The target is the ribonuclease P protein component from Eubacteriales.

Target sequence: MMKTISLKQNRDFQRLYKRGGKAVSKNLIIYYRKNQEQGHRVGITVSKKVGSAVVRNKVKRRIKECFRKVEGKIPKPHDIVIVARPRCAESEFSDILKDLEKLVIESGLCE

Starting nanobody, numbered sequentially along the chain: DVQLQASGGGSVQAGGSLRLSCVASQNIDSFSNLGWYRQVPGSQRERVALIGKYAINYAGSVEGRFTISRDNAKNSIYLQMNNLKPEDSAVYYCRAYRGRIYWGQGTQVTVSS

Folding the sequences together gives this model.
């Protein structure tokens, strides 16, 4: 069983933005790249354009929950950054989850 | 039945360009993704580029030099390969994914120094 940890270093975020795979839905953008670690490293970015700090923390929490439901479908370890788009604050949990599932499949992460 | 027909391979000098084409026998929107893989003798096939409706990714070694695209009207995907290097020499395969993997026949790309 892979253990998922947080992606913390700014240089790792920047590497993904510049050189990682990218997939875009109406609620989310993901950047991803395979890694050589023992498990996934996941970062979540919620810009100030999404709303207040309370709103951004709620969105971040919901995205973390969505990823927990999807991570088992990703058999090989990856670095993944999930970016909340502004619409995400107004979307239902099920719609955000559907977006993340679609992005993961289309990105070839389930293979 | 899914058929994928790749073409456009050939020989070129380093720094040159080639464009690969892959035609699917079915509407490419029916696949979760399509892509290009390559293989040198003695190695496993490796992903070069992948495209979905909302997703694009590239291998690090081709980033900035190769561009994958799709044309739904022609049921086709393409790989524009620029600034080719000898290490890009391989058999290139078109691949589609829809719950399982479908492979096309390979097309040889040879880059001479």
């Amino acid at each position: 069983m892979m253990k998922t940890i947080s992606l913390k270093q700014n240089r790792d975020f920047q590497r993904l933005y510049k050189r990682g795979g990218k997939a875009v839905s109406k609620n989310l953008i993901i950047y991803y790249r395979k890694n050589q670690e023992q498990g996934h490293r996941v970062g979540i970015t919620v810009s100030k354009k999404v709303g207040s700090a309370v709103v951004r923390n709620k969105v971040k929490r919901r995205i973390k929950e969505c990823f927990r439901k999807v991570e088992g479908k990703i058999p090989k370890p990856h670095d993944i950054v999930i970016v909340a788009r502004p619409r995400c604050a107004e979307s239902e949990f099920s719609d955000i989850l559907k977006d993340l599932e679609k992005l993961v499949i289309e990105s070839g992460l389930c293979e | 039945d899914v058929q994928l027909q790749a073409s456009g391979g050939g020989s070129v000098q380093a720094g040159g360009s080639l464009r690969l084409s892959c035609v699917a026998s079915q509407n490419i929107d029916s696949f979760s993704n399509l892509g290009w893989y390559r293989q040198v003798p003695g190695s496993q096939r490796e992903r070069v580029a992948l495209i979905g409706k909302y997703a694009i990714n590239y291998a690090g070694s081709v980033e900035g030099r190769f561009t994958i695209s799709r044309d739904n009207a022609k049921n086709s995907i393409y790989l524009q390969m620029n600034n080719l290097k000898p290490e890009d020499s391989a058999v290139y395969y078109c691949r589609a994914y829809r719950g399982r993997i479908y492979w096309g026949q390979g097309t040889q790309v040879t880059v001479s120094s």

All structures and effects on binding here are a computer model's estimates, not measurements.

## Step 1: Positions 54 and 56

What do Y54->N and I56->L do in the binder's CDR2?

Prediction: Affinity rises sharply. Y54 rests against target K102 and E106, whereas the smaller N54 settles against target V24. Both positions keep their backbone hydrogen bonds to the target strand, at V24 and K22. Binder N57 loses its hydrogen bond to target Y32 but meets G21. The loop may fit this strand better, though neither substitution can be credited alone. Both carry forward.

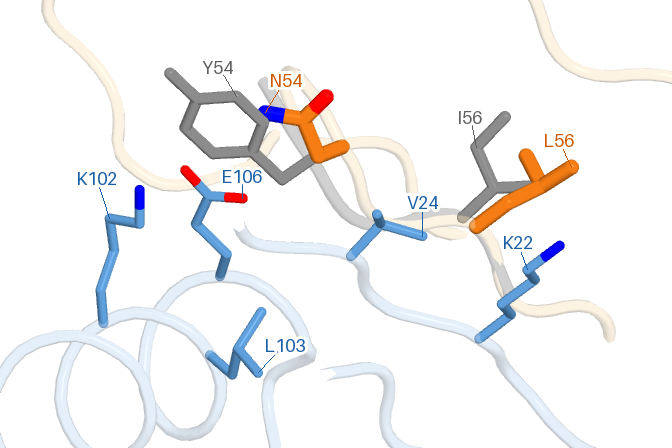
Y54->N and I56->L near target K22, V24, K102 and E106, with old side chains gray, new ones orange and target residues blue. In every panel, a dashed line is a polar contact in that particular model; the text follows the consensus of the predictions, so the two can differ.

## Step 2: Positions 55 and 56

How does that binder respond to A55->D and L56->Y in CDR2?

Prediction: The pair greatly destabilizes the complex, leaving no reliable placement. A55 nestles against target A23 and E106, so aspartate could bring like charges together. Tyrosine might also disturb the backbone pairing with target K22. Neither is kept.

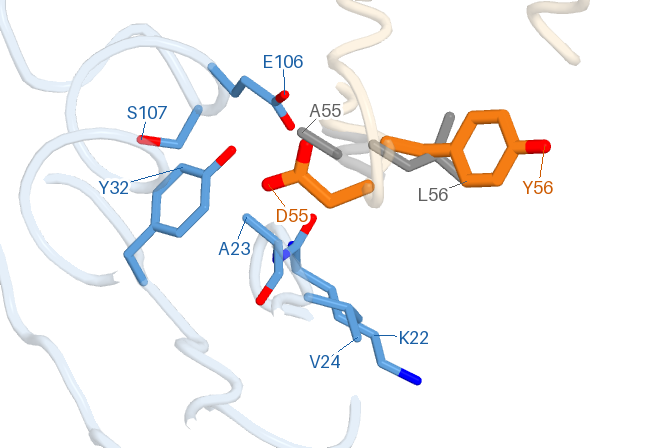
A55->D and L56->Y laid onto the earlier pose, near target K22, A23 and E106.

## Step 3: Positions 55 and 57

What about A55->S and N57->W in the same binder loop?

Prediction: A much weaker binder is expected, with no dependable pose, and both are dropped. Serine adds polarity beside target A23, while tryptophan may be too large for N57's place against target G21 and Y32.

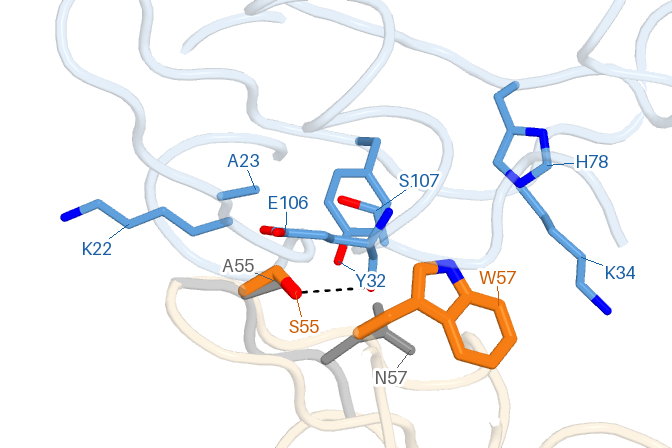
A55->S and N57->W near target A23, Y32 and E106.

## Step 4: Positions 33 and 97

What follows from binder N33->D in CDR1 and Y97->T in CDR3?

Prediction: Affinity falls steeply and the pose becomes uncertain. N33 hydrogen-bonds to target E111 and the I105 backbone. Aspartate lacks its donor group and could repel E111. Threonine probably cannot cover target I105, C110 and E111 as Y97 does. Both are set aside.

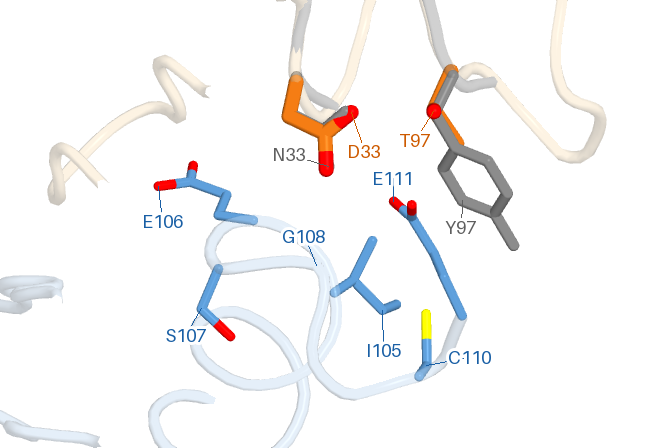
N33->D and Y97->T laid onto the earlier pose, near target I105, C110 and E111.

## Step 5: Position 32

What does S32->R do in the binder's CDR1?

Prediction: It hurts binding and is not kept. S32 only grazes target I105 and E106. Arginine leans on I105, but binder N57 loses contact with target G21. Positive charge may be unwelcome near target K102.

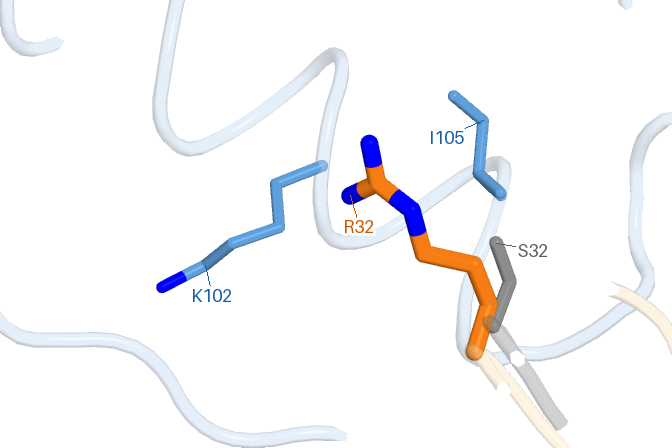
S32->R near target K102 and I105.

## Step 6: Position 32 again

And binder S32->H?

Prediction: Affinity is essentially unchanged, so serine stays. The mostly neutral histidine also lies against target I105, and binder N33 gains a hydrogen bond to the target's E106 backbone. Added contacts need not bring a predicted gain.

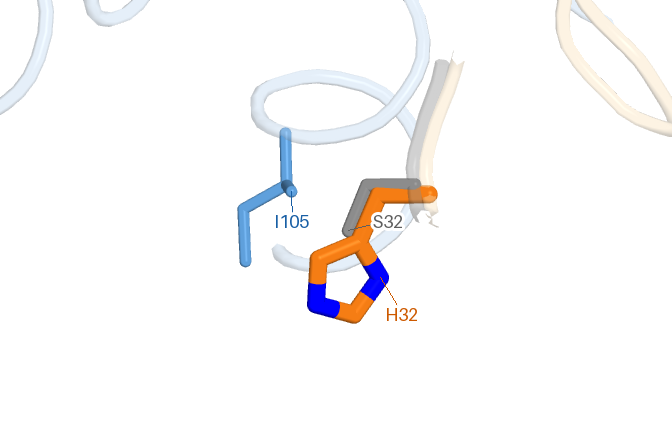
S32->H beside target I105.

## Step 7: Positions 33 and 95

How do binder N33->K in CDR1 and R95->Y in CDR3 fare?

Prediction: They strongly destabilize the complex, which no longer has a trustworthy pose. Tyrosine cannot replace R95's salt bridge to target E111. Lysine could pair with that acid, but may be too long to reproduce N33's hydrogen bond to the target's I105 backbone. Neither is retained.

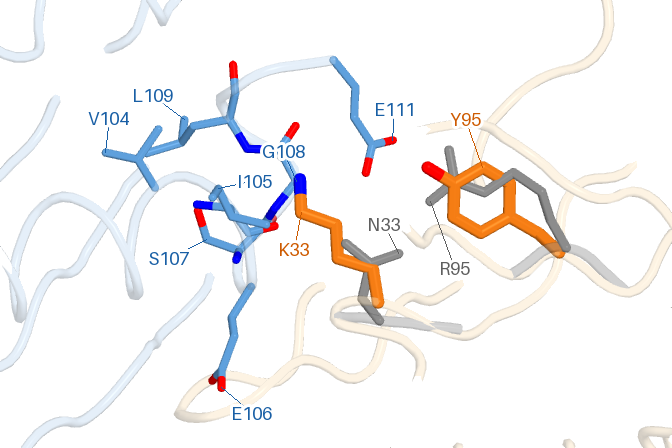
N33->K and R95->Y laid onto the earlier pose, near target I105 and E111.

## Step 8: Positions 32 and 97

What happens with binder S32->G in CDR1 and Y97->M in CDR3?

Prediction: This binder is expected to be far weaker, and its placement is unresolved. Glycine may loosen CDR1, while flexible methionine lacks the ring and hydroxyl that Y97 offers near target I105, C110 and E111. The pair is discarded.

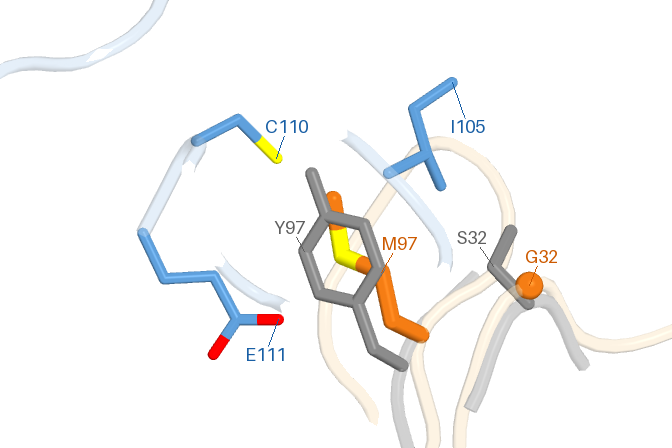
S32->G and Y97->M near target I105, C110 and E111.

## Step 9: Positions 54 and 56

What if the binder's CDR2 takes N54->R and L56->I?

Prediction: Affinity drops heavily, and both are rejected. The binder shifts, with R54 still against target V24 but near the like charge of target R85. The backbone bond from position 56 to target K22 goes, as do binder A55's contacts, despite a new hydrogen bond from binder Q44 to target K76. Isoleucine pairs with K22 in the starting design, so repulsion at R54 is a plausible cause.

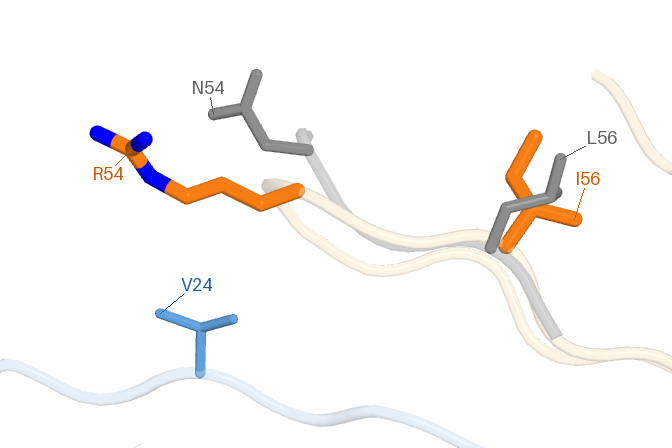
N54->R and L56->I near target V24, with the old binder laid onto the new pose.

## Step 10: Positions 32 and 50

What comes of binder S32->T in CDR1 and L50->M in CDR2?

Prediction: Together they hurt binding badly and are dropped. Threonine rests on target I105 and E106, and methionine keeps leucine's contact with target S107. Binder N33 switches its backbone partner from target I105 to E106. These modest changes do not explain so large a loss.

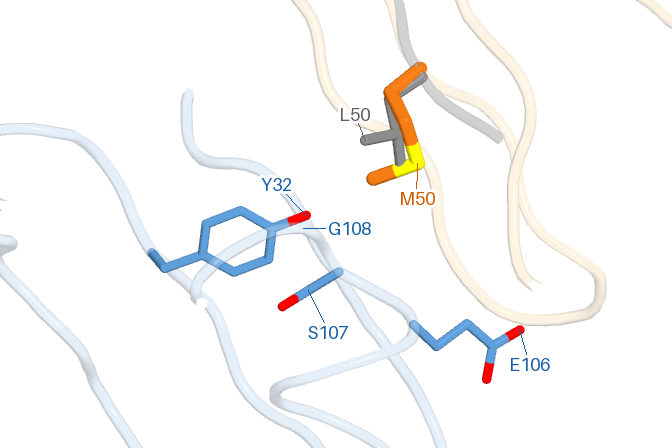
L50->M near target Y32, E106 and S107.

## Step 11: Positions 50 and 54

How does the binder's CDR2 take L50->H and N54->Y?

Prediction: The complex is much less stable, with no credible pose. Histidine puts a polar ring where leucine meets target S107, and tyrosine undoes the earlier substitution beside target V24. Since the starting design accommodates Y54, histidine may be what unsettles the pose. Neither stays.

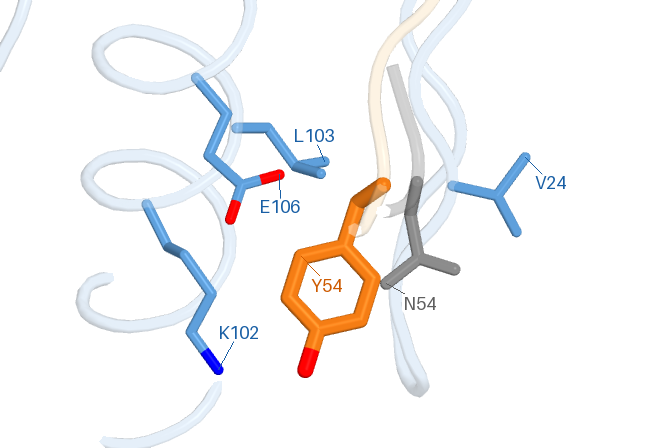
N54->Y near target V24, K102 and E106.

## Step 12: Positions 32 and 57

What is the effect of binder S32->D in CDR1 and N57->D in CDR2?

Prediction: A stronger binder is expected. D32 lies against target I105. D57 keeps asparagine's contacts with target G21 and Y32 and adds a hydrogen bond to the G21 backbone. Acids may also suit this lysine- and arginine-rich target, although their separate contributions are unknown. Both join the best design so far.

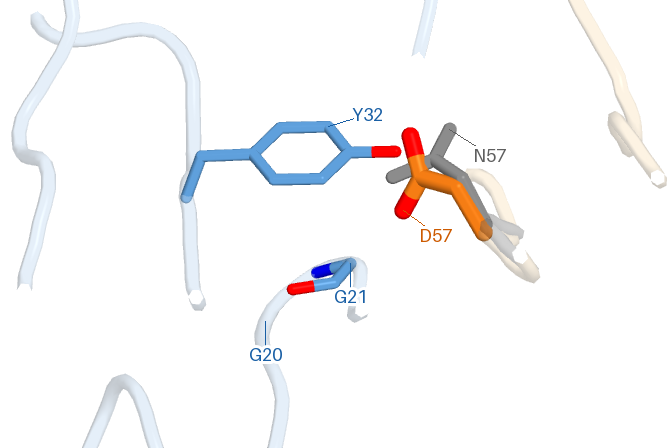
N57->D near target G20, G21 and Y32.

## Step 13: Positions 50 and 97

What do binder L50->V in CDR2 and Y97->F in CDR3 bring?

Prediction: Affinity falls a long way, and no convincing pose emerges. Valine may not reach target S107, and phenylalanine removes the hydroxyl from the ring beside target I105, C110 and E111. Either trim could matter, and neither is adopted.

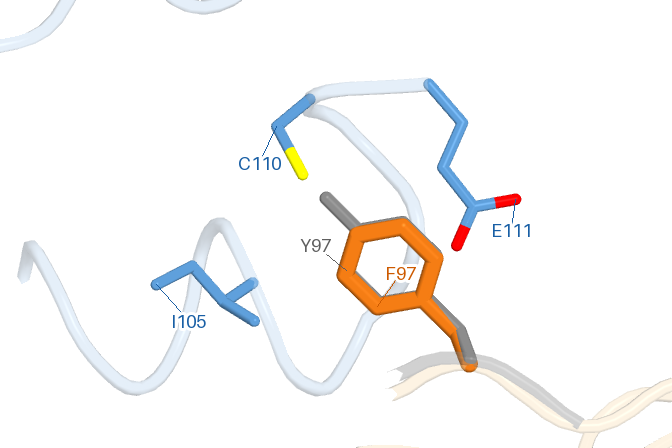
Y97->F laid onto the earlier pose, near target I105, C110 and E111.

## Step 14: Positions 53 and 55

What about K53->R and A55->Y in the binder's CDR2?

Prediction: They destabilize the complex severely and are not kept. The binder docks differently. K53 only brushes target E106, but R53 hydrogen-bonds to the target backbone at Y17, G20 and G21. Y55 meets target Y32, K34, H78 and L109, suggesting that it cannot fit alanine's place against A23 and E106.

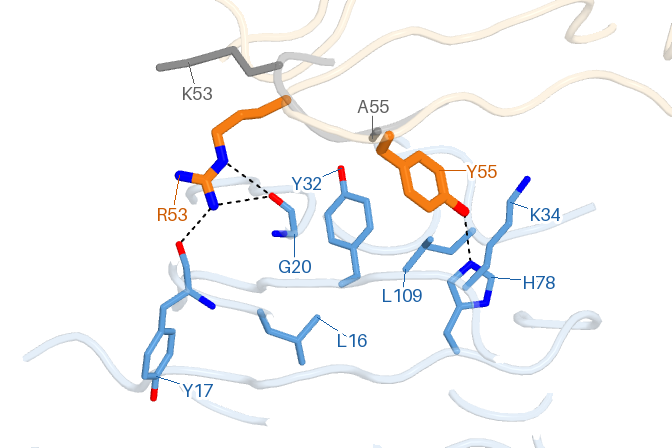
K53->R and A55->Y near target Y17, G20, Y32 and H78, with the old binder laid onto the new pose.

## Step 15: Positions 55 and 95

How do binder A55->F in CDR2 and R95->K in CDR3 turn out?

Prediction: Binding suffers greatly, with no reliable pose, so both are left behind. Phenylalanine probably crowds target A23 and E106. Lysine keeps the positive charge but may miss the geometry of arginine's salt bridge to target E111.

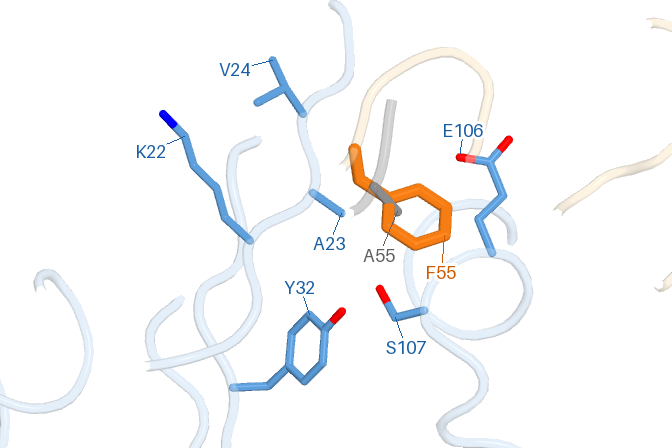
A55->F near target A23, V24 and E106.

## Step 16: Position 101

What does I101->A do in the binder's CDR3?

Prediction: It stabilizes the complex and is kept. Neither side chain holds a lasting contact with the target. Binder framework residue R47 gains a hydrogen bond to the target's G108 backbone, while binder N33 loses its bond to target E111. The effect seems indirect, and the contacts leave its cause unclear.

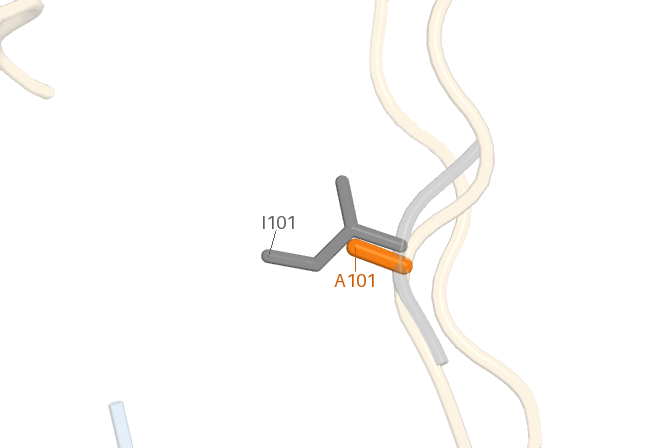
I101->A, with no target residue close enough to be drawn.

## What the predictions favor

The best design overall carries S32->D, Y54->N, I56->L, N57->D and I101->A. It has a confidently modelled interface and is expected to be a much stronger binder than the starting nanobody.

Final sequence: DVQLQASGGGSVQAGGSLRLSCVASQNIDSFDNLGWYRQVPGSQRERVALIGKNALDYAGSVEGRFTISRDNAKNSIYLQMNNLKPEDSAVYYCRAYRGRAYWGQGTQVTVSS

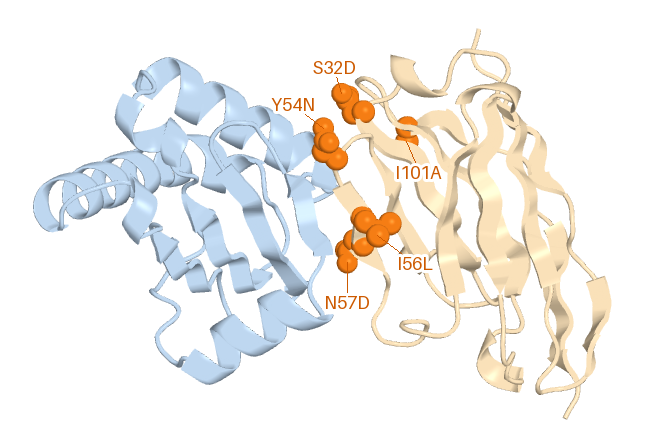
The final complex, with the target pale blue, the binder pale orange and side chains that differ from the start as orange spheres.

Along the target's G21–V24 strand, the predictions favor backbone pairing from binder N54 and L56, a tiny A55 against target A23, and a short acceptor, D57, at target G21. Binder E63 adds salt bridges to target R19 and R33.

Around target I105–G108, they favor binder D32 and the Y97 ring against I105, leucine at binder position 50 against S107, and backbone hydrogen bonds from binder N33 and R47. Target E111 takes salt bridges from binder R47 and R95 and a hydrogen bond from binder Y37.

The predictions argue against arginine at binder position 32 or 54, anything larger than alanine at 55, and replacing N33, L50, R95 or Y97. Apart from arginine at 32, these warnings come from paired substitutions, so individual blame remains uncertain.